# Side-chain swaps in a nanobody against a bacterial prohead protease

The target was a prohead protease from bacteria, and the sequence used may represent a single domain of it. The site examined combined two helical stretches with neighboring strands and loops.

Target sequence: MNIKQHLLNTLKTDSVLNLTGDKKVHFIHANNPIAPYIEYMVISETGAEYSEGKENYTKYTVQVDIFSLGNYSELENEIKSVLINAGYCRDQAIDLYENKTGLYHKVMRFNISLPY

The binder was a nanobody (VHH) of 122 residues, starting from this sequence: EVQVVESGGGLVQPGGSLRLSCAASGFTPSERIAVMGWYRQAPGNQHERVAIIFLNGEAYYPDSVKGRFTISRDNAKNTGYLQMNSLKSEDTAVYYCATVAFSGSGSYSFYWGQGTQVTVSS

Computed backbone of the complex, before any changes:
């Protein structure tokens, strides 16, 4: 098992997909997406706790991005809801704008720790 | 004080079944168990993850046990279960329950049980 598969499965639910333009969740880079669309990625993995110098738990930081021509509040809230309900903890969120494509860009980071 | 206690281990013949329980207690009302996992360790080996279940009920297994082991959880009781079917001699190990809990403040706490022995032998 890896966190990438769990993140994909958590995001790939009807409640999230129905709010997207293409009914898809894209890993790192969307190919021919239809806005509003989402990309997801694993940003980092680090040791969360050690015993006798051995890693006991791994902390993952994951990121989910929304790209949209307009309002994305409903999609944003649903992504937060499904991830929090799956055991992820909110970390940081940033609003950006993509000048070359004319898309609003929401960056959302979450973390979760798993036993090693 | 948080405690994680495994039970249900024992001696079983090949092809048999066992059900392990993981009772977690002592959490504050604001704490939730985000992840519960079962791990095993045979003498001379590193521990191996055999099942993990997330708060939303999604479960994952390595190929060595997929189709034979089923993890489940009762969130109201903070209790997890591992149903082990079609047991083989290579499943002989000490089985540990591991939990990851989080509070409303976004921090995680980690707890392991003491383990329960599973022995599969004719």
């Amino acid at each position: 098992m890896n966190i990438k598969q769990h993140l994909l499965n958590t995001l790939k639910t009807d409640s999230v997909l129905n709010l997207t333009g293409d009914k898809k969740v894209h890993f790192i880079h969307a190919n021919n997406p239809i806005a509003p669309y989402i990309e997801y990625m694993v940003i980092s993995e680090t040791g969360a706790e050690y015993s006798e110098g051995k890693e006991n738990y791994t902390k993952y930081t994951v990121q989910v991005d929304i790209f949209s021509l307009g309002n994305y509040s409903e999609l944003e809230n649903e992504i937060k809801s499904v991830l929090i309900n799956a055991g992820y903890c909110r970390d940081q969120a940033i609003d950006l704008y993509e000048n070359k494509t004319g898309l609003y860009h929401k960056v959302m980071r979450f973390n979760i720790s798993l036993p090693y | 004080e948080v405690q994680v206690v495994e039970s249900g281990g024992g001696l079983v013949q090949p092809g048999g079944s066992l059900r392990l329980s993981c009772a977690a207690s002592g959490f504050t009302p604001s704490e939730r168990i985000a992840v519960m996992g079962w791990y095993r360790q045979a003498p001379g080996n590193q521990h191996e993850r055999v099942a993990i279940i997330f708060l939303n009920g999604e479960a994952y297994y390595p190929d060595s046990v997929k189709g034979r082991f089923t993890i489940s959880r009762d969130n109201a009781k903070n209790t997890g279960y591992l149903q082990m079917n079609s047991l083989k001699s290579e499943d002989t190990a000490v089985y540990y329950c591991a939990t990851v809990a989080f509070s409303g403040s976004g921090s995680y706490s980690f707890y392991w049980g003491q383990g329960t022995q599973v022995t599969v032998s004719s």

All structures were computed, and every statement about binding was inferred from them without any measurement. Residues are numbered sequentially along each chain, not by an antibody scheme. Each variant was made from, and compared with, the best design up to that point, called the baseline. Swaps always refer to the binder, and target residues are identified as such.

## 1. L55R/N56G

The CDR2 pair L55R/N56G was predicted to weaken binding. Neither the starting design nor the variant could be placed reliably on the target, so no contacts explained the difference. The starting design remained the baseline.

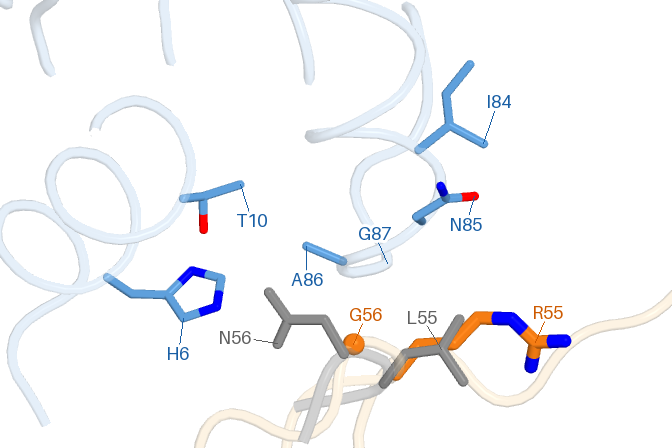
L55R/N56G near target H6, N85, A86 and G87, with old side chains in gray, new ones in orange and target residues in blue. Here and below, any dashes link polar atoms that lie close in one sampled model; the text follows the consensus of the predictions, so the two can differ.

## 2. Y108W

Y108W, in CDR3, gave a large predicted gain and became the baseline. The nanobody now adopted a well-defined pose. W108 lay against target Y57, K59, C89, I112 and S113, hydrogen-bonded to target N111, and used its backbone to bond with target Y57. The broad indole probably suited this patch of strands because it offers a large nonpolar face together with a hydrogen-bond donor.

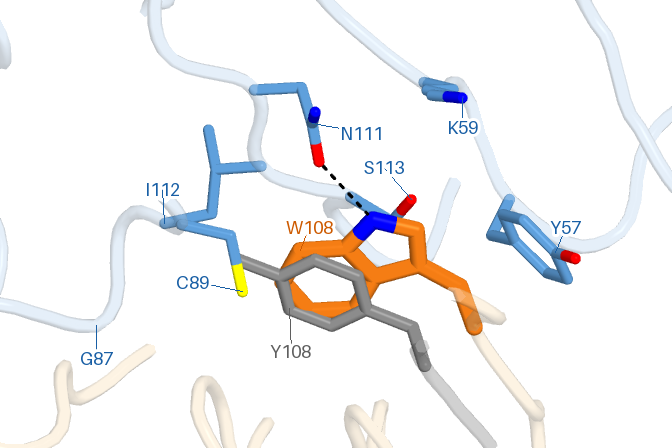
Y108W among target Y57, K59, C89, N111, I112 and S113.

## 3. Y60S/W108T

Y60S/W108T was predicted to be very harmful. In the baseline, Y60 of CDR2 touched target M1 and H6 and hydrogen-bonded to target N9, whereas the variant had no dependable pose. Threonine is too small to cover the surface that W108 occupied, although this pair did not separate the effects of its swaps.

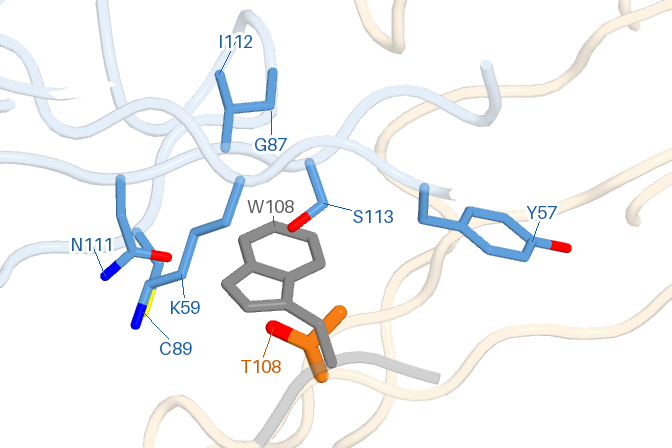
W108T with target Y57, K59, C89 and N111.

## 4. V35I/Y60F/W108R

V35I/Y60F/W108R brought a large predicted loss. V35 of CDR1 had rested against target I112, L114 and P115. The swaps added bulk there, removed the hydroxyl of Y60 and replaced the indole at 108 with a charged chain. No reliable pose remained, and any of these changes could have contributed.

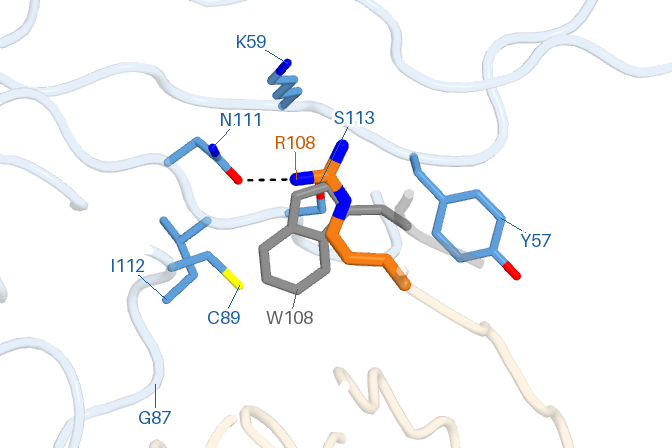
W108R beside target Y57, K59, N111 and S113.

## 5. Y60S/F110I

Y60S/F110I left predicted binding about the same and was not carried forward. S60 touched target M1 and bonded to its backbone, giving up the contacts with target H6 and N9. In CDR3, I110 met target N56, Y57 and P115, just as phenylalanine had.

Elsewhere, F54 gained contact with target I3 and L55 with target N85 and A86, while V35 lost target P115 and V100 lost target L114. These changes may have offset one another. At least in this combination, neither aromatic ring was essential.

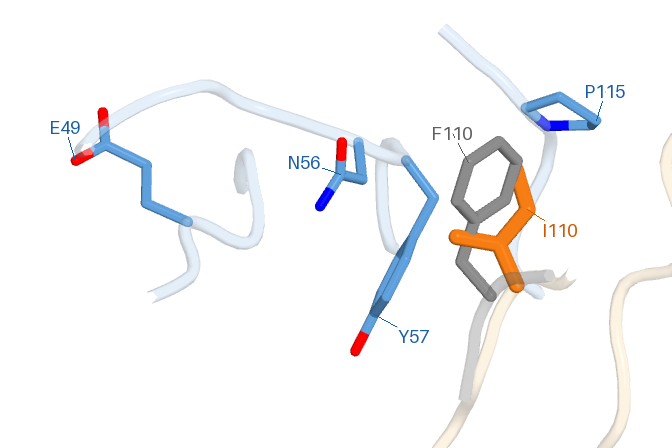
F110I near target E49, N56, Y57 and P115.

## 6. I52L/N56D/Y60H

I52L/N56D/Y60H, all in CDR2, was predicted to weaken binding greatly. The pose shifted, and residue 52 moved from target M1 to target P115. Binder N56 had touched target N85 and A86 and shared a backbone hydrogen bond with the former, but D56 kept only the contact with A86. H60 merely grazed target H6.

The backbone bond from L55 to target A86 and the bond from E58 to target H6 also disappeared. The loop seemed to have loosened as a whole, with no single swap identifiable as the cause.

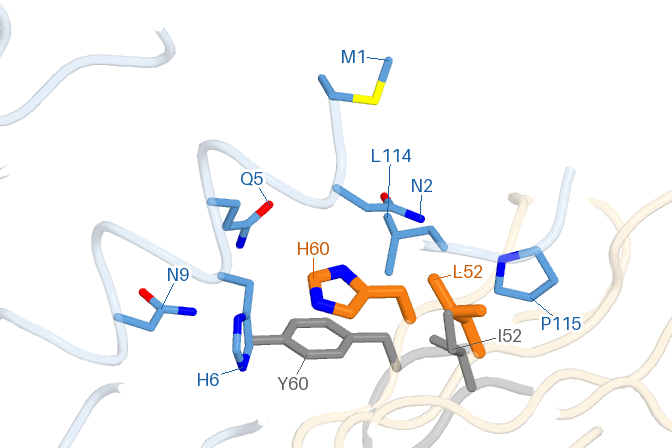
Y60H and I52L with target M1, H6, N9, L114 and P115.

## 7. W108F

W108F alone produced a large predicted loss. Phenylalanine touched target C89, N111, I112 and S113, but it no longer engaged target Y57 or K59 and made no hydrogen bond to target N111. E58 also lost its bond to target H6, and new packing by L55 and F102 did not compensate. An aromatic ring was apparently insufficient without the reach and polar NH of the indole.

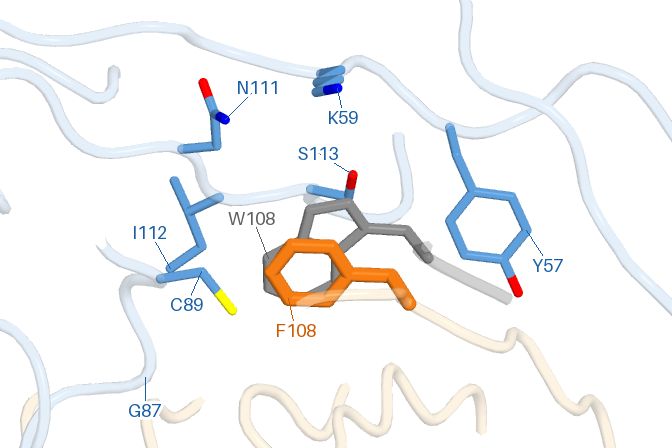
W108F among target Y57, K59, C89, N111 and I112.

## 8. A34L/W108M

A34L/W108M was predicted to be strongly harmful. The nanobody no longer had a settled position on the target. A34 of CDR1 had sat against target G87, where leucine may have been too bulky, and flexible methionine lacks the flat face and donor group of tryptophan. Either explanation, or both, could have applied.

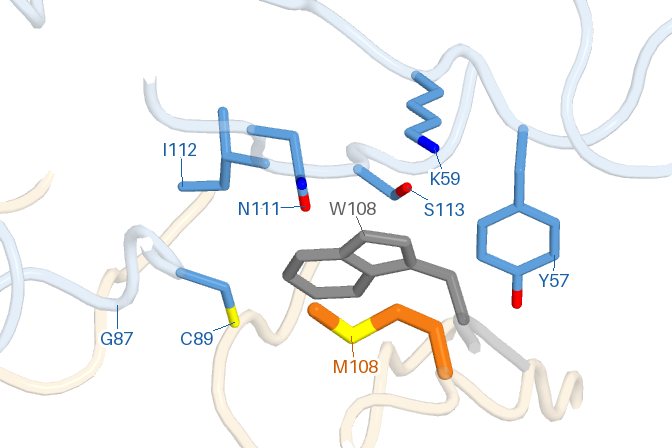
W108M near target Y57, G87, C89 and N111.

## 9. E58Q/Y60K

For E58Q/Y60K, the outcome was a large predicted loss. E58 had hydrogen-bonded to target H6 and T10, alongside Y60 on the target's N-terminal helix. The swaps removed a negative charge and added a positive one, which may have suited that helix poorly, but the pose was too uncertain to show this.

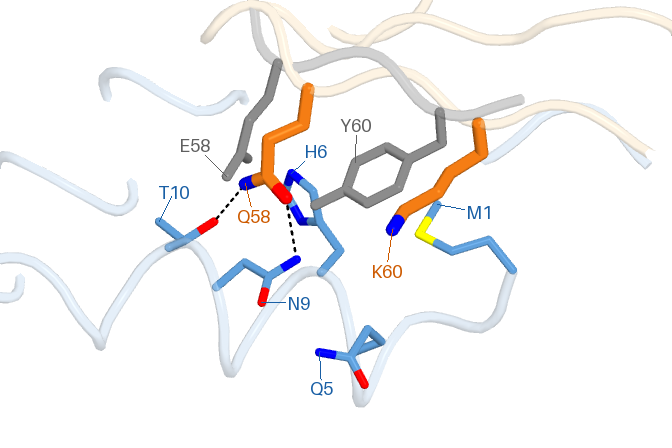
E58Q/Y60K beside target M1, Q5, H6, N9 and T10.

## 10. R32P/L55N/W108L

R32P/L55N/W108L was predicted to weaken binding severely. In the baseline, R32 of CDR1 bonded to the backbone of target I84 and Y88, while L55 touched target G87 and shared a backbone bond with target A86. Proline cannot donate hydrogen bonds as arginine does, and the other swaps reduced nonpolar surface. With no trustworthy pose for the variant, their contributions could not be separated.

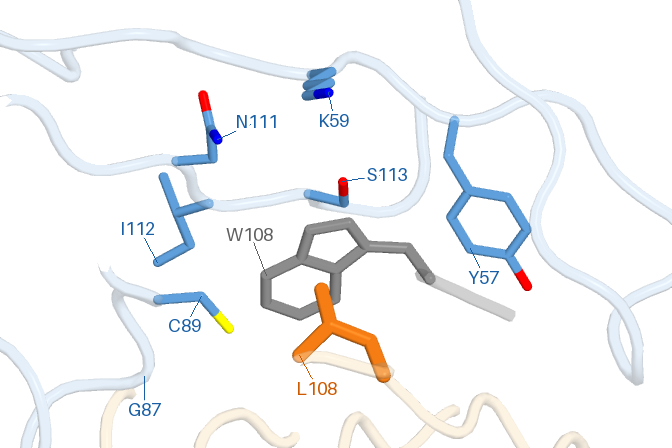
W108L with target Y57, K59, C89 and I112.

## 11. N56F

The single swap N56F was predicted to be very harmful. Binder N56 had fitted against target N85 and A86 at the end of a helix, and the variant lacked a well-defined pose. A large ring may not have been accommodated where the two backbones came so close.

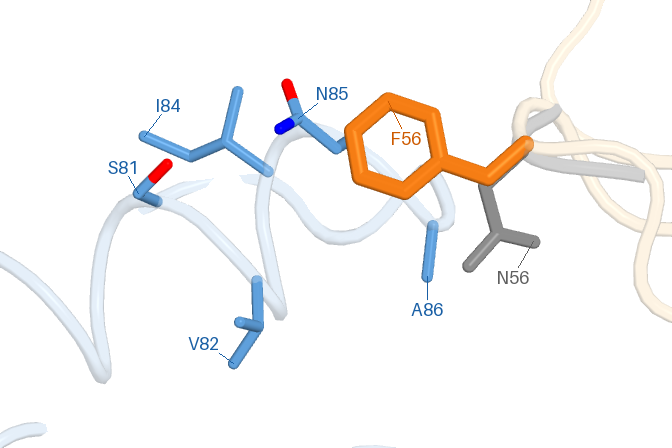
N56F, laid onto the earlier design's pose, near target I84, N85 and A86.

## 12. W108R

On its own, W108R led to a large predicted loss. Arginine hydrogen-bonded to target N111 and S113, but it packed only against target K59, bringing like charges together. New contacts formed through F102, F110 and Y111, while the bonds from L55 to target A86 and from E58 to target H6 were lost, as was the contact of F110 with target N56. Hydrogen bonding at 108 thus seemed no substitute for broad packing.

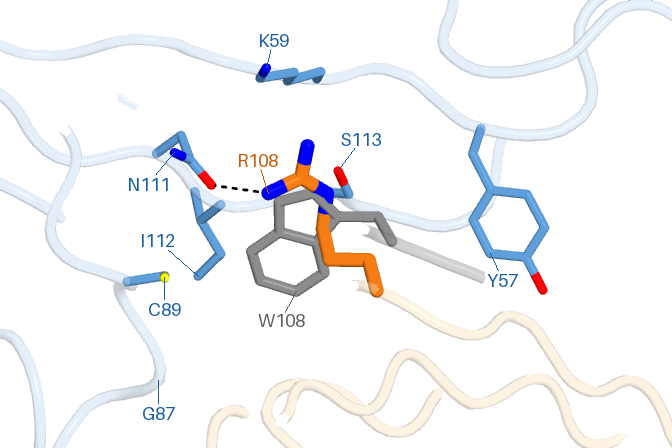
W108R next to target K59, N111 and S113.

## 13. L55R/S103D/W108F

L55R/S103D/W108F was predicted to weaken binding. F108 again lacked the contacts with target Y57 and K59 and the bond to target N111. R55 left target G87, kept the backbone bond to target A86 and added hydrogen bonds to target N85. Residue 103 made no steady contact as either serine or aspartate, and R32, V100 and F110 lost some contact.

The loss was smaller than with W108F alone. The new bonds of R55 may have softened it, although that swap was not isolated from S103D.

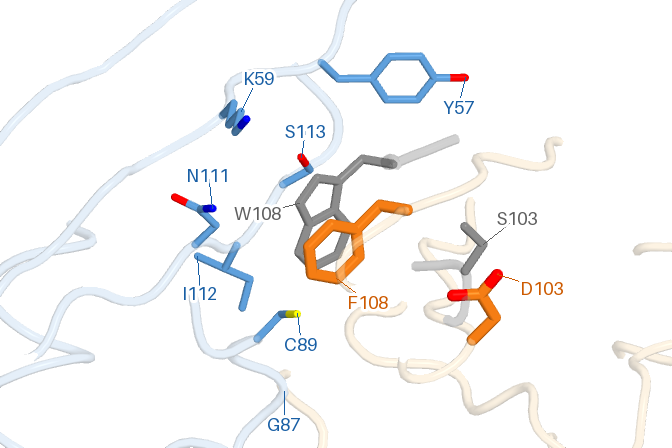
W108F and S103D with target Y57, K59, C89 and N111.

## 14. Y60H

Y60H was predicted to be harmful. Histidine retained target M1 but lost target H6 and N9, and the bonds from L55 to target A86 and from E58 to target H6 went too. Serine had also given up target H6 and N9 in variant 5, at no net cost alongside F110I. The disturbance of neighboring CDR2 bonds was therefore a plausible part of the explanation.

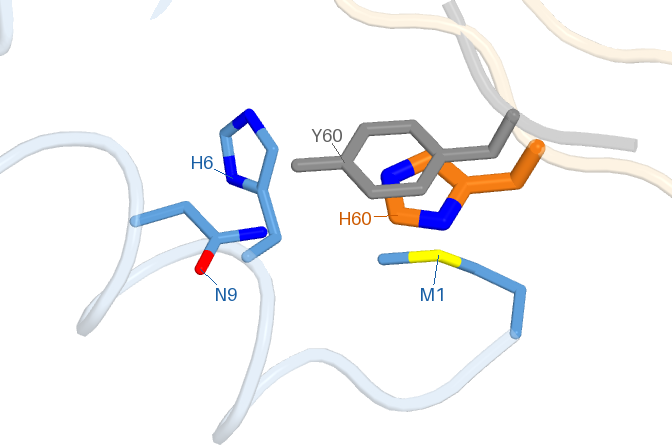
Y60H near target M1, H6 and N9.

## 15. F54Q

F54Q, in CDR2, resulted in a large predicted loss. The phenyl ring had bridged target M1 and H6 on one side and target I112 and L114 on the other. With glutamine, the nanobody could not be placed reliably, suggesting that this junction of helix and strand needed a large, mostly nonpolar side chain.

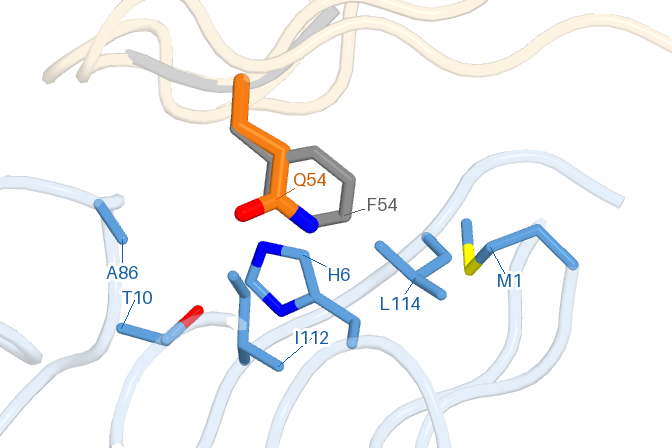
F54Q, laid onto the earlier design's pose, among target M1, H6, I112 and L114.

## 16. F54Y/N56D/F110A

F54Y/N56D/F110A was predicted to strengthen binding and became the baseline, with W108 retained. Y54 kept target H6, I112 and L114 and exchanged target M1 for I3. D56 left target N85, stayed against target A86 and hydrogen-bonded to target H6, a suitable partner for a carboxylate. A110 still touched target N56 and Y57 but released target P115.

Framework residue W112 now reached target P115 and Y116, perhaps using space vacated by F110, and Y60 gained target Q5. The bonds from L55 to target A86 and from E58 to target H6 were lost, so neither was indispensable. No swap could be credited alone, and N56D had also been part of a large predicted loss in variant 6.

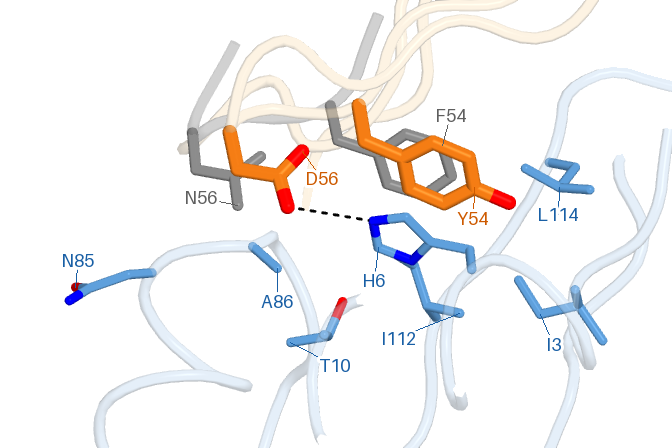
F54Y and N56D with target I3, H6, A86, I112 and L114.

## 17. Y54F/V100T

Y54F/V100T yielded a predicted gain and was carried forward as the baseline. The restored F54 touched the same target residues as tyrosine had. In CDR3, T100 preserved valine's packing against target S113, L114 and P115 and added a hydrogen bond to the backbone of target S113. A hydroxyl on a side chain of nearly the same shape was a plausible source of the gain, although the swaps were not tested separately.

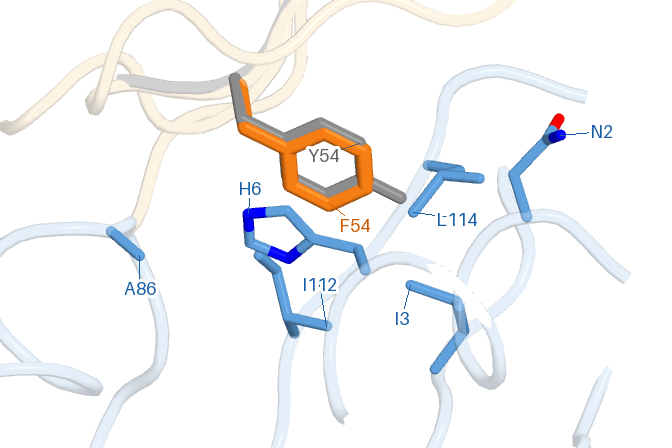
Y54F among target I3, H6, I112 and L114.

## 18. L55N/S109L

L55N/S109L was predicted to weaken binding greatly. L55 had lain against target A86 and G87, whereas N55 only brushed target N85 and A86. Residue 109 had marginal contact with target Y57 both before and after. R32 lost its bonds to the backbone of target I84 and Y88, and framework R49 lost its bond to target N2. The contacts pointed toward poorer packing at 55, without excluding an effect of S109L.

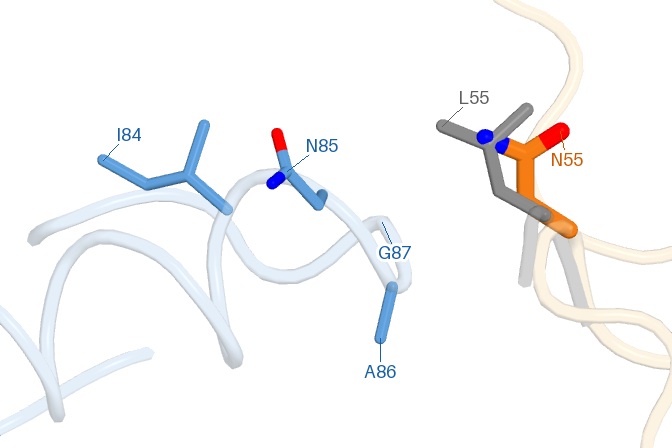
L55N beside target I84, N85, A86 and G87.

## 19. V35G

With V35G came a predicted loss, and the baseline was kept. Valine had packed against target I112, L114 and P115, while glycine scarcely reached target S113, L114 and P115. The bond from R49 to target N2 was also lost. Removing the side chain probably left a gap over this nonpolar strand and may have made CDR1 more flexible.

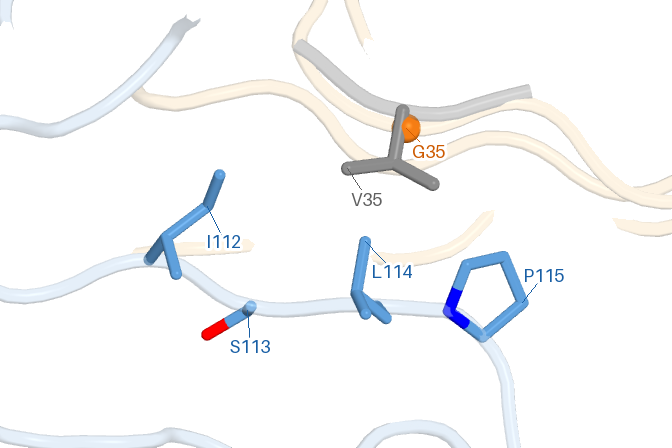
V35G near target I112, S113, L114 and P115.

## The final design

The best design overall was variant 17, a large predicted gain over the start, from which it differed by N56D/V100T/Y108W/F110A.

Final sequence: EVQVVESGGGLVQPGGSLRLSCAASGFTPSERIAVMGWYRQAPGNQHERVAIIFLDGEAYYPDSVKGRFTISRDNAKNTGYLQMNSLKSEDTAVYYCATTAFSGSGSWSAYWGQGTQVTVSS

Its modelled interface was well defined and involved all three CDRs. The framework also took part, with Y39 and W112 against target P115 and Y116, and with Y39 and R49 bonded to the backbone of target P115.

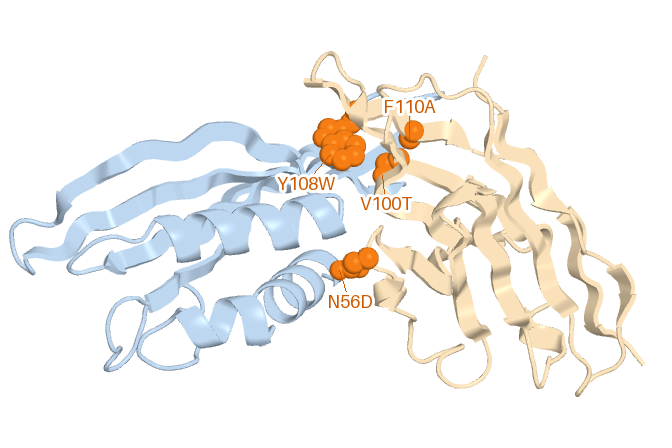
The whole final complex, with the target in pale blue, the binder in pale orange and side chains that differ from the start as orange spheres.

## What this target wants from a binder

The predictions most clearly favored tryptophan at 108, spanning target Y57, K59, C89, I112 and S113 and bonding to target N111. Tyrosine, phenylalanine and arginine each fared far worse there. Along the target strand from I112 to P115, they favored valine at 35 and an aromatic ring at 54, which also reached the N-terminal helix. Threonine at 100 appeared to suit the backbone of that strand, though it was tested only in a pair.

Around this core, the favored design held R32, a small A34 and a nonpolar L55 against the target segment from I84 to Y88, and placed D56, E58 and Y60 by target H6 and N9. Position 110 accepted smaller side chains in combination with other swaps. The predictions argued against replacing W108, and against glutamine at 54, a bulky ring at 56, histidine at 60 and glycine at 35. Less certainly, because they appeared only with other swaps, asparagine at 55 and added positive charge at 58 and 60 were also changes to avoid.